Substitutions in a minibinder against bacterial thioredoxin

The target was a bacterial thioredoxin, a member of a protein family that exchanges disulfide bonds through a pair of active-site cysteines. The binding site comprised the segment carrying these cysteines and the loops around it.

Target sequence: MIGGAKQSGPKAAAGVIEVNDRNFEQEVLARSTSVPVVVDFWAPWCGPCRTLGPLLERLAAEAKGAWILAKVNVDENPRLSQAFRVQSIPAVMAVQGGKIVDQFVGALPESQVRAWLKRFVPEPADSLLEAAKALESRDPEGAIGRYRLLLGEDPQNAEALFALGRLLLLRADPEGLATLKQVPASSPLYARAIAMLPLADLLAVKDQPAETELDTRYHQAARAVLAGEYGAAIDDLLAIVARDRTYHDDGARKALLALFAALGDEHPLVPAARRRLANTLF

Starting minibinder, 69 residues: EPFTPRQREIQAAHQRFMRDHKREFDRYMERLDRRYGGNLPPEIRERKLRMYRGIERAQNAIYERELRQ

Predicted structure:
């Protein structure tokens, strides 16, 4: 019999290493001081191993280097098997700082393997960010809380600063302005973050008295933004630009451009609104 | 207590899984014996059997836990 089941697919998955007596110290013990190493003791004749192995390989690929899978074929490496007193397979061990910190035996269901991995591997920032983004429309308070939690662990995360600052700004929260100003200048989000800051000027008037007809329309635009009625806000601001370009030192145009930055060029309203603004100016 | 439809499904899946595993182990033991010219040393045979029985115990424990969920 030829030894060892082959790995799935044409190439070894990212984050997966074949380990033997010769490379164990380097690839498991030494590497585990930088990133968690999960060791899978397996054999080709082990049916449960052939179920668990591909699952672990897929999860390691999903982890994008947050942990590394080390596969040890016990038939080819009896000394490692003996040193770790492996008496049943699959045997899976988490190694951190050169020490085994936990283990399990047997082919666990995927949900239990995922839960076990979470005990050693911090939730990746991308996963936390995706969860927060999914909440923005249906639970904005929940989204705000999650962005703040992420920034507690990674204070200069440009995507979290931008998303939180944008959400707070559109709600007239003064923290929004401060948060957007923290977006690193090196980030591709920086230009857009700076472009939306003038929206704060529009939203600041929501509680002020309206003395003129243009004041009334400007205040209506601010209230429309706060209510998420962006089409109505755009209509009101365009009407002001058409009537008096100089109102609030070109304030209606500046507010429109800031609102476009906040919504983004992919927002359904923005392309048509930009054309309407151009037509109004010329 | 009688098994629910979910518990019967878990049981059937476990039985199939363990049968397939035994079949694979038996084939492996036959191949291994052929490499020794039909004279697989008893100590090697017993060591492999102990490992196989350990695998069975581990999988049965996981199955029992799944039934209780």
């Amino acid at each position: 019999m030829i030894g060892g089941a082959k790995q799935s697919g044409p190439k070894a998955a990212a984050g997966v290493i074949e380990v033997n007596d010769r490379n164990f110290e380097q690839e498991v013990l030494a590497r585990s001081t930088s990133v968690p190493v999960v060791v899978d003791f397996w054999a080709p004749w082990c049916g449960p191993c052939r179920t668990l192995g591909p699952l672990l390989e897929r999860l390691a690929a999903e982890a994008k280097g947050a942990w590394i899978l080390a596969k040890v074929n016990v038939d080819e490496n009896p000394r490692l098997s003996q040193a770790f007193r492996v008496q049943s397979i699959p045997a899976v061990m988490a190694v951190q700082g050169g020490k085994i910190v936990d283990q399990f035996v047997g082919a666990l269901p995927e949900s239990q393997v995922r839960a076990w991995l979470k005990r050693f591997v911090p939730e990746p920032a991308d996963s936390l960010l995706e969860a927060a983004k999914a909440l923005e429309s249906r639970d904005p308070e929940g989204a705000i809380g999650r962005y703040r939690l992420l920034l507690g662990e990674d204070p200069q995360n440009a995507e979290a600063l931008f998303a939180l600052g944008r959400l707070l700004l559109l709600r007239a929260d003064p923290e929004g302005l401060a948060t957007l100003k923290q977006v690193p200048a090196s980030s591709p989000l920086y230009a857009r973050a700076i472009a939306m800051l003038p929206l704060a000027d529009l939203l600041a008037v929501k509680d002020q008295p309206a003395e003129t007809e243009l004041d009334t329309r400007y205040h209506q635009a601010a209230r429309a933004v706060l209510a998420g009625e962006y089409g109505a806000a755009i209509d009101d601001l365009l009407a002001i630009v058409a009537r008096d370009r100089t109102y609030h030192d070109d304030g209606a145009r500046k507010a429109l451009l800031a609102l476009f930055a906040a919504l983004g060029d992919e927002h359904p309203l923005v392309p048509a609104a930009r054309r309407r603004l151009a037509n109004t100016l010329f | 207590e009688p098994f629910t439809p979910r518990q019967r499904e878990i049981q059937a899946a476990h039985q199939r899984f363990m049968r397939d595993h035994k079949r694979e182990f038996d084939r492996y033991m036959e191949r291994l014996d052929r490499r020794y010219g039909g004279n697989l040393p008893p100590e090697i045979r017993e060591r492999k059997l102990r490992m196989y029985r350990g695998i069975e115990r581990a999988q049965n424990a996981i199955y029992e836990r799944e039934l209780r969920q």

The site included target Trp45, Cys46, Gly47 and Pro48, the stretches from Gln87 to Ile89 and from Val105 to Leu108, and the charged residues Arg50 and Asp75. The binder met it with two helices. Each design was made from the best one so far, termed the reference, and compared with it. All structures and outcomes were computed predictions, and none came from an assay.

1. For Tyr28Trp, the predicted outcome was a loss of affinity. In the starting design, Tyr28 on binder helix 1 lay against target Trp45 and formed a hydrogen bond with target Asp75. The variant could not be placed on the target with confidence, so its contacts were unknown. Tryptophan is bulkier and lacks the hydroxyl, and either difference may have mattered. Tyr28 was kept.

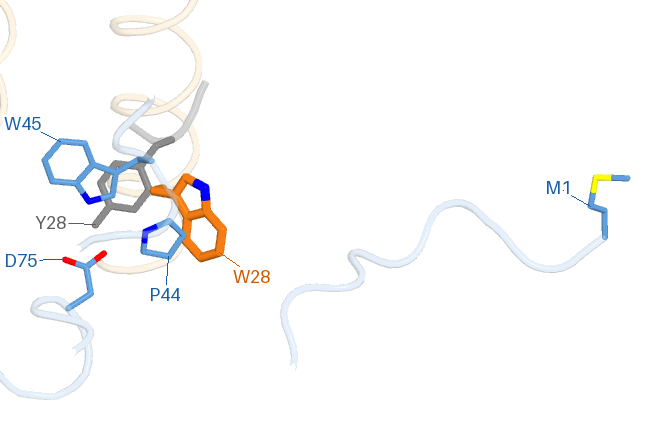
Tyr28Trp near target Pro44, Trp45 and Asp75, with the old side chain in gray, the new one in orange and target residues in blue. Throughout, dashed lines are the polar contacts of just the one model drawn; the discussion ignores those that don't recur across predictions.

2. Judged against the reference, the Ile55Phe variant's predicted hold on the target was far looser. Ile55, on binder helix 2, nestled among target Trp45, Cys46, Pro48 and Ile89, while its backbone formed a hydrogen bond with target Ser88. No reliable binding arrangement emerged with phenylalanine, suggesting that a rigid ring did not fit this hydrophobic space. The reference was unchanged.

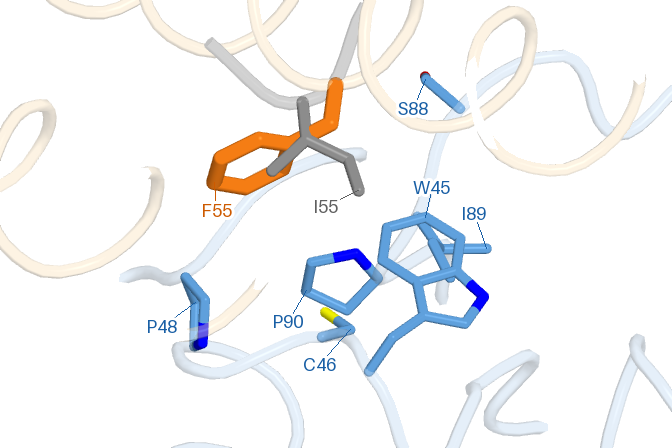
Ile55Phe among target Trp45, Cys46, Pro48, Ser88 and Ile89.

3. His21Leu was computed to be detrimental. His21, on binder helix 1, touched target Cys46 and Pro48 and made a hydrogen bond to the backbone of target Gly47. The variant's position on the target was uncertain. Leucine offers hydrophobic surface but no side-chain hydrogen bond, a plausible reason for the loss. His21 was retained.

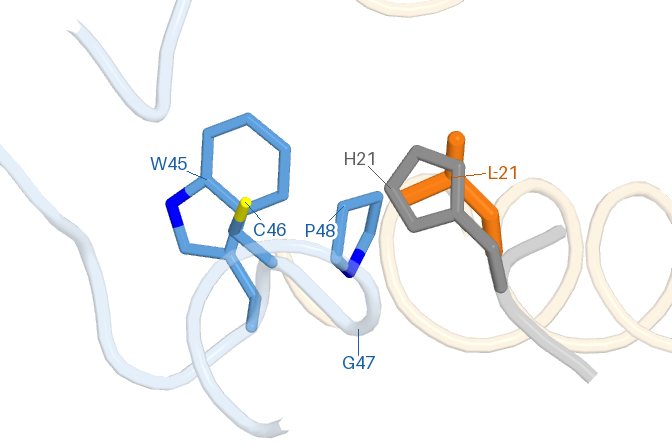
His21Leu beside target Trp45, Cys46, Gly47 and Pro48.

4. Gly54Asn gave a large predicted gain of affinity. Gly54, on binder helix 2, had offered only a backbone hydrogen bond to target Ser88. Asparagine preserved it, rested against Ser88 and added a hydrogen bond to the backbone of target Gln87. Its short amide side chain probably suited the exposed polar groups of this loop. Elsewhere, binder Phe17 reached target Thr51 and binder Glu24 reached target Trp45, while binder His21, Met51 and Ala58 lost contact with target Cys46, Ile89 and Val105, respectively. This design became the reference.

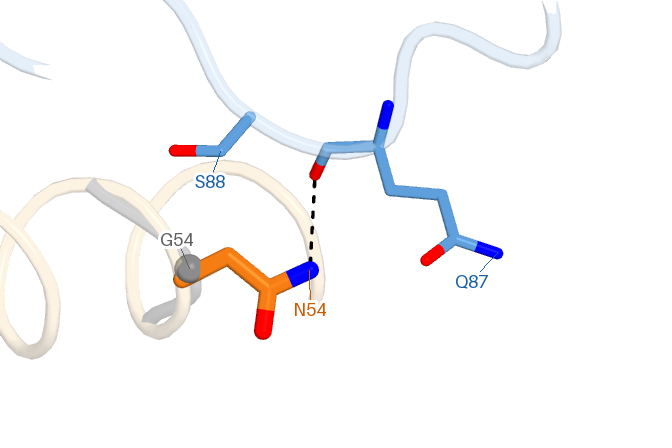
Gly54Asn next to target Gln87 and Ser88.

5. With Gln59Phe, the modelled hold was far looser than that of the reference. Gln59, on binder helix 2, lay against target Pro48, Gly106 and Ala107 and formed a hydrogen bond with the Ala107 backbone. The variant yielded no dependable complex. A phenyl ring cannot replace that bond and may also have crowded the loop. The substitution was dropped.

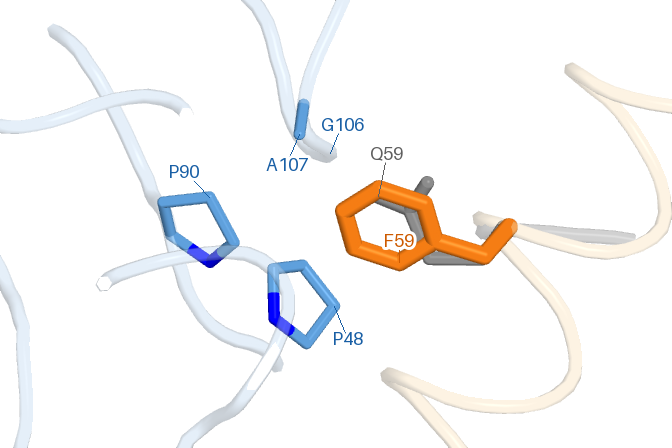
Gln59Phe laid onto the earlier design's pose, with target Pro48, Pro90, Gly106 and Ala107.

6. Phe25Tyr was predicted to be inconsequential. Either ring at this position on binder helix 1 leaned on target Trp45, and the added hydroxyl found no bonding partner on the target. Binder Met51 regained contact with target Ile89 without evident benefit. The shared aromatic ring appeared sufficient, and the reference kept Phe25.

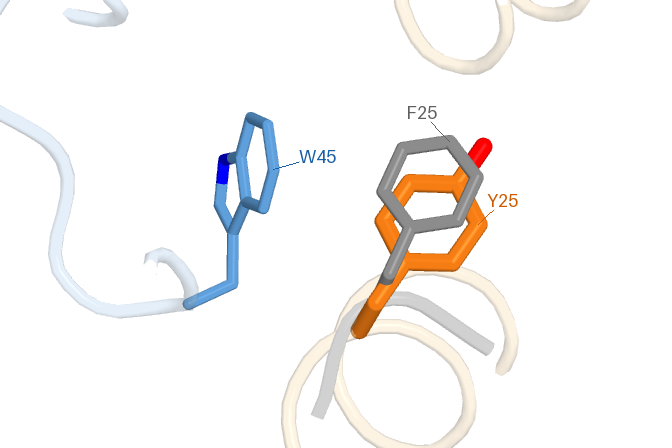
Phe25Tyr beside target Trp45.

7. For Ile55Phe, now in the presence of Asn54, the predicted outcome was a large loss of affinity. Phenylalanine retained the contact with target Pro48 and the backbone bond to Ser88, but exchanged target Trp45 and Ile89 for Pro90 and Gly106. Among other shifts, binder His21 lost its contact with target Trp45 and its hydrogen bond to Gly47. New contacts from binder Phe17, Met51 and Ala58 did not compensate. The ring seemed to disturb the seating of the binder on the active-site segment, and Ile55 stayed.

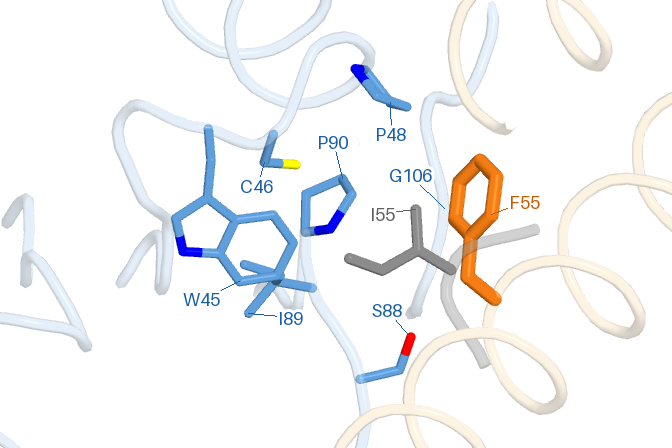
Ile55Phe with target Trp45, Pro48, Ser88, Ile89, Pro90 and Gly106.

8. Relative to the reference, the Glu66Asp variant was expected to hold the target more loosely. Glu66, near the end of binder helix 2, only grazed target Pro109, and aspartate made similarly marginal contact with target Pro109 and Gln112. These contacts did not explain the loss, although the lower helix propensity of aspartate may have contributed. Glu66 was kept.

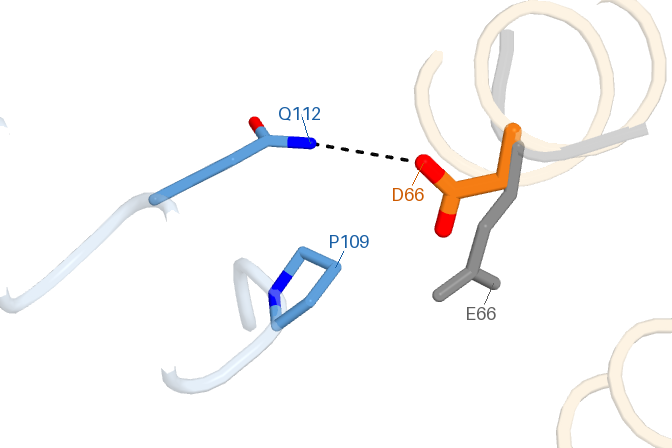
Glu66Asp near target Pro109 and Gln112.

9. The computed effect of Ile62Met was negligible. Ile62, on binder helix 2, sat against target Gly106 and Leu108, whereas methionine merely brushed target Ala107. Binder His21 gained a hydrogen bond to the target Trp45 backbone and traded target Pro48 for Cys46, and binder Met51 reached target Ile89. Binder Phe17 lost target Thr51, and binder Asn54 lost its backbone bond to target Ser88. These gains and losses may have cancelled. The reference retained Ile62.

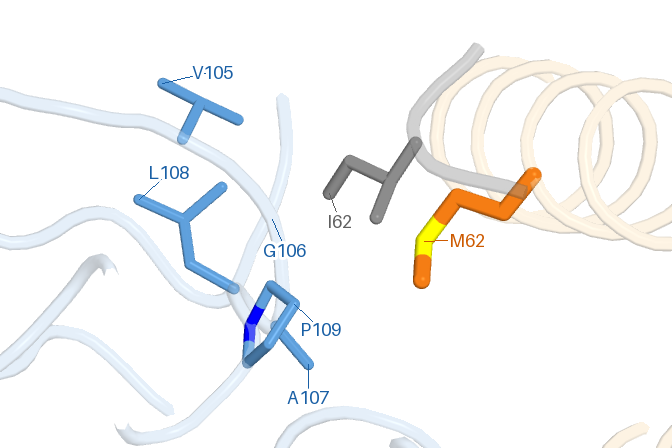
Ile62Met alongside target Val105 through Pro109.

10. Glu24Ser produced a predicted gain of affinity. In the reference, Glu24 on binder helix 1 rested against target Trp45. Serine maintained that contact and formed hydrogen bonds with the Trp45 backbone and target Arg50. A small hydroxyl side chain apparently fitted here better than a long carboxylate, despite the positive charge nearby. The design carrying Glu24Ser + Gly54Asn became the reference.

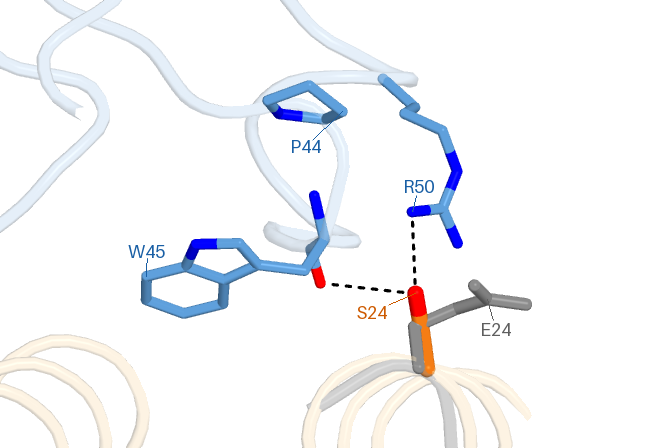
Glu24Ser with target Pro44, Trp45 and Arg50.

11. The Tyr28Lys variant's predicted hold was far looser than that of the reference. Binder Tyr28 still lay against target Trp45, though without its earlier hydrogen bond to target Asp75. No trustworthy placement was obtained with lysine. A flexible, charged side chain was probably a poor cover for the tryptophan ring, and any attraction to Asp75 was evidently insufficient. Tyr28 remained.

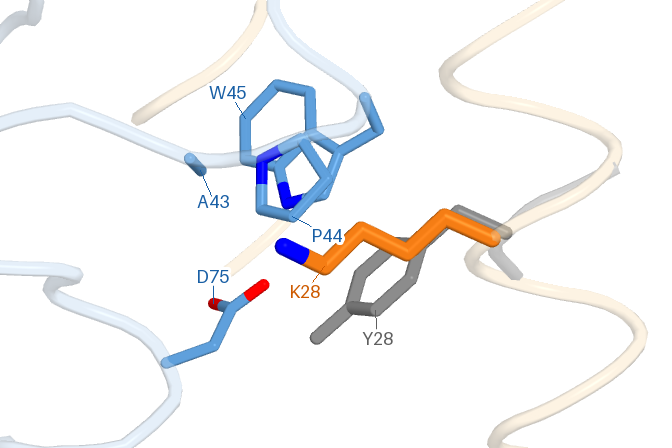
Tyr28Lys laid onto the earlier design's pose, with target Pro44, Trp45 and Asp75.

12. Phe17Met was computed to be beneficial. Phe17, on binder helix 1, had touched target Gly47, Pro48 and Thr51, and methionine kept the contacts with Pro48 and Thr51. Binder Asp20 gained a salt bridge with target Arg50, while binder Ile55 and Glu66 settled against target Cys46 and Pro109, respectively. The more flexible side chain may have allowed a closer fit across the site. Met17 was carried forward in the new reference.

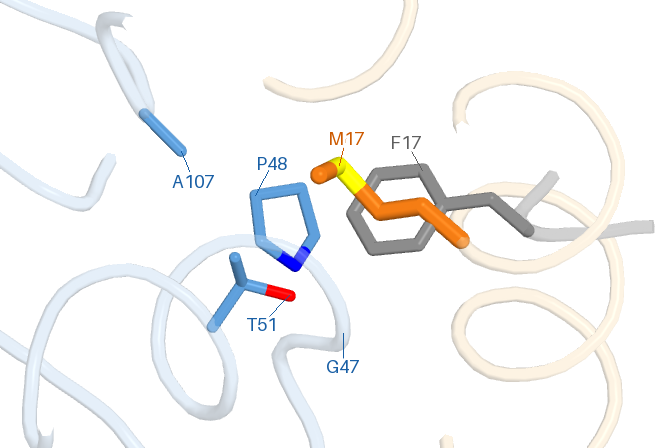
Phe17Met near target Gly47, Pro48, Thr51 and Ala107.

13. For Ile55Tyr, the prediction was a large loss of affinity. In the reference, binder Ile55 contacted target Trp45, Cys46, Pro48 and Ile89 and kept its backbone bond to Ser88. The variant's binding geometry was unresolved. As with phenylalanine, the ring was probably too large, and tyrosine would also bring a hydroxyl into nonpolar surroundings. The substitution was not retained.

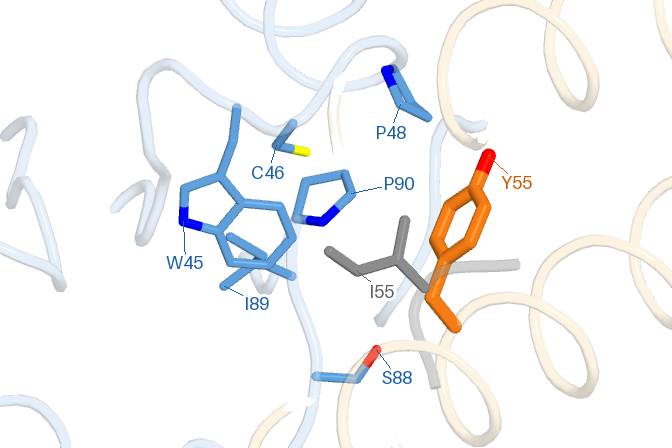
Ile55Tyr among target Trp45, Cys46, Pro48, Ser88 and Ile89.

14. Judged against the reference, the Tyr28Leu variant's modelled hold was neither appreciably firmer nor looser. Leucine lay against target Trp45 as tyrosine had. Together with the losses for tryptophan and lysine, this suggested that binder position 28 needed hydrophobic surface of moderate size, with the ring and hydroxyl dispensable in this background. The reference was unchanged.

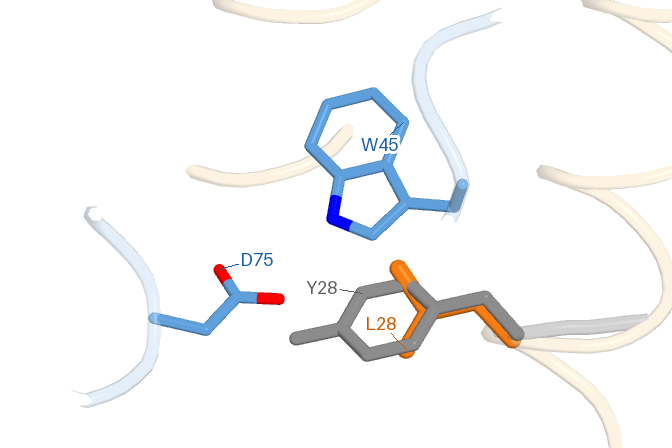
Tyr28Leu beside target Trp45 and Asp75.

The best design overall carried Phe17Met + Glu24Ser + Gly54Asn. It was predicted to bind far better than the starting design, and its interface was modelled with confidence.

Final sequence: EPFTPRQREIQAAHQRMMRDHKRSFDRYMERLDRRYGGNLPPEIRERKLRMYRNIERAQNAIYERELRQ

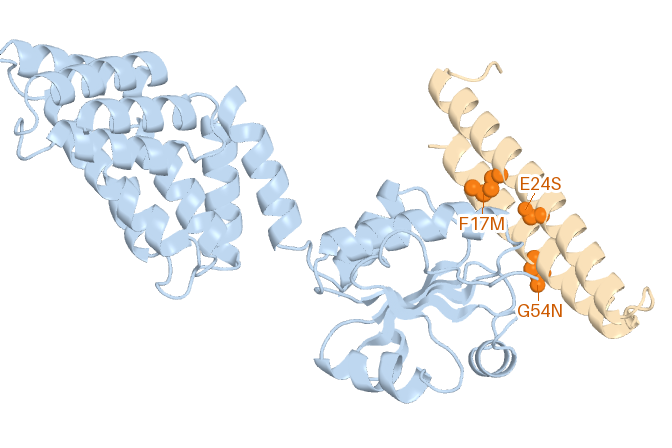
The whole final complex, with the target in pale blue, the binder in pale orange and the side chains changed by Phe17Met + Glu24Ser + Gly54Asn as orange spheres.

The predictions favored a binder that covered target Trp45 and Pro48 with suitably sized hydrophobic side chains. Binder Ile55 was central, touching both. Around target Trp45, binder position 25 accepted phenylalanine or tyrosine, and position 28 tyrosine or leucine. Beside target Pro48 and Thr51, methionine was preferred to phenylalanine at binder position 17.

Around this core, the predictions favored polar side chains able to bond with the target backbone: binder His21 with Gly47, Asn54 with Gln87 and Gln59 with Ala107. Serine was preferred to glutamate at binder position 24, although its hydrogen bonds were absent from the final model. Salt bridges joined binder Asp20 to target Arg50 and binder Lys48 to target Asp75, but their contributions were not tested. The changes to avoid, according to the predictions, were aromatic rings at binder position 55, nonpolar replacements for His21 or Gln59, tryptophan or lysine at position 28, and aspartate at position 66.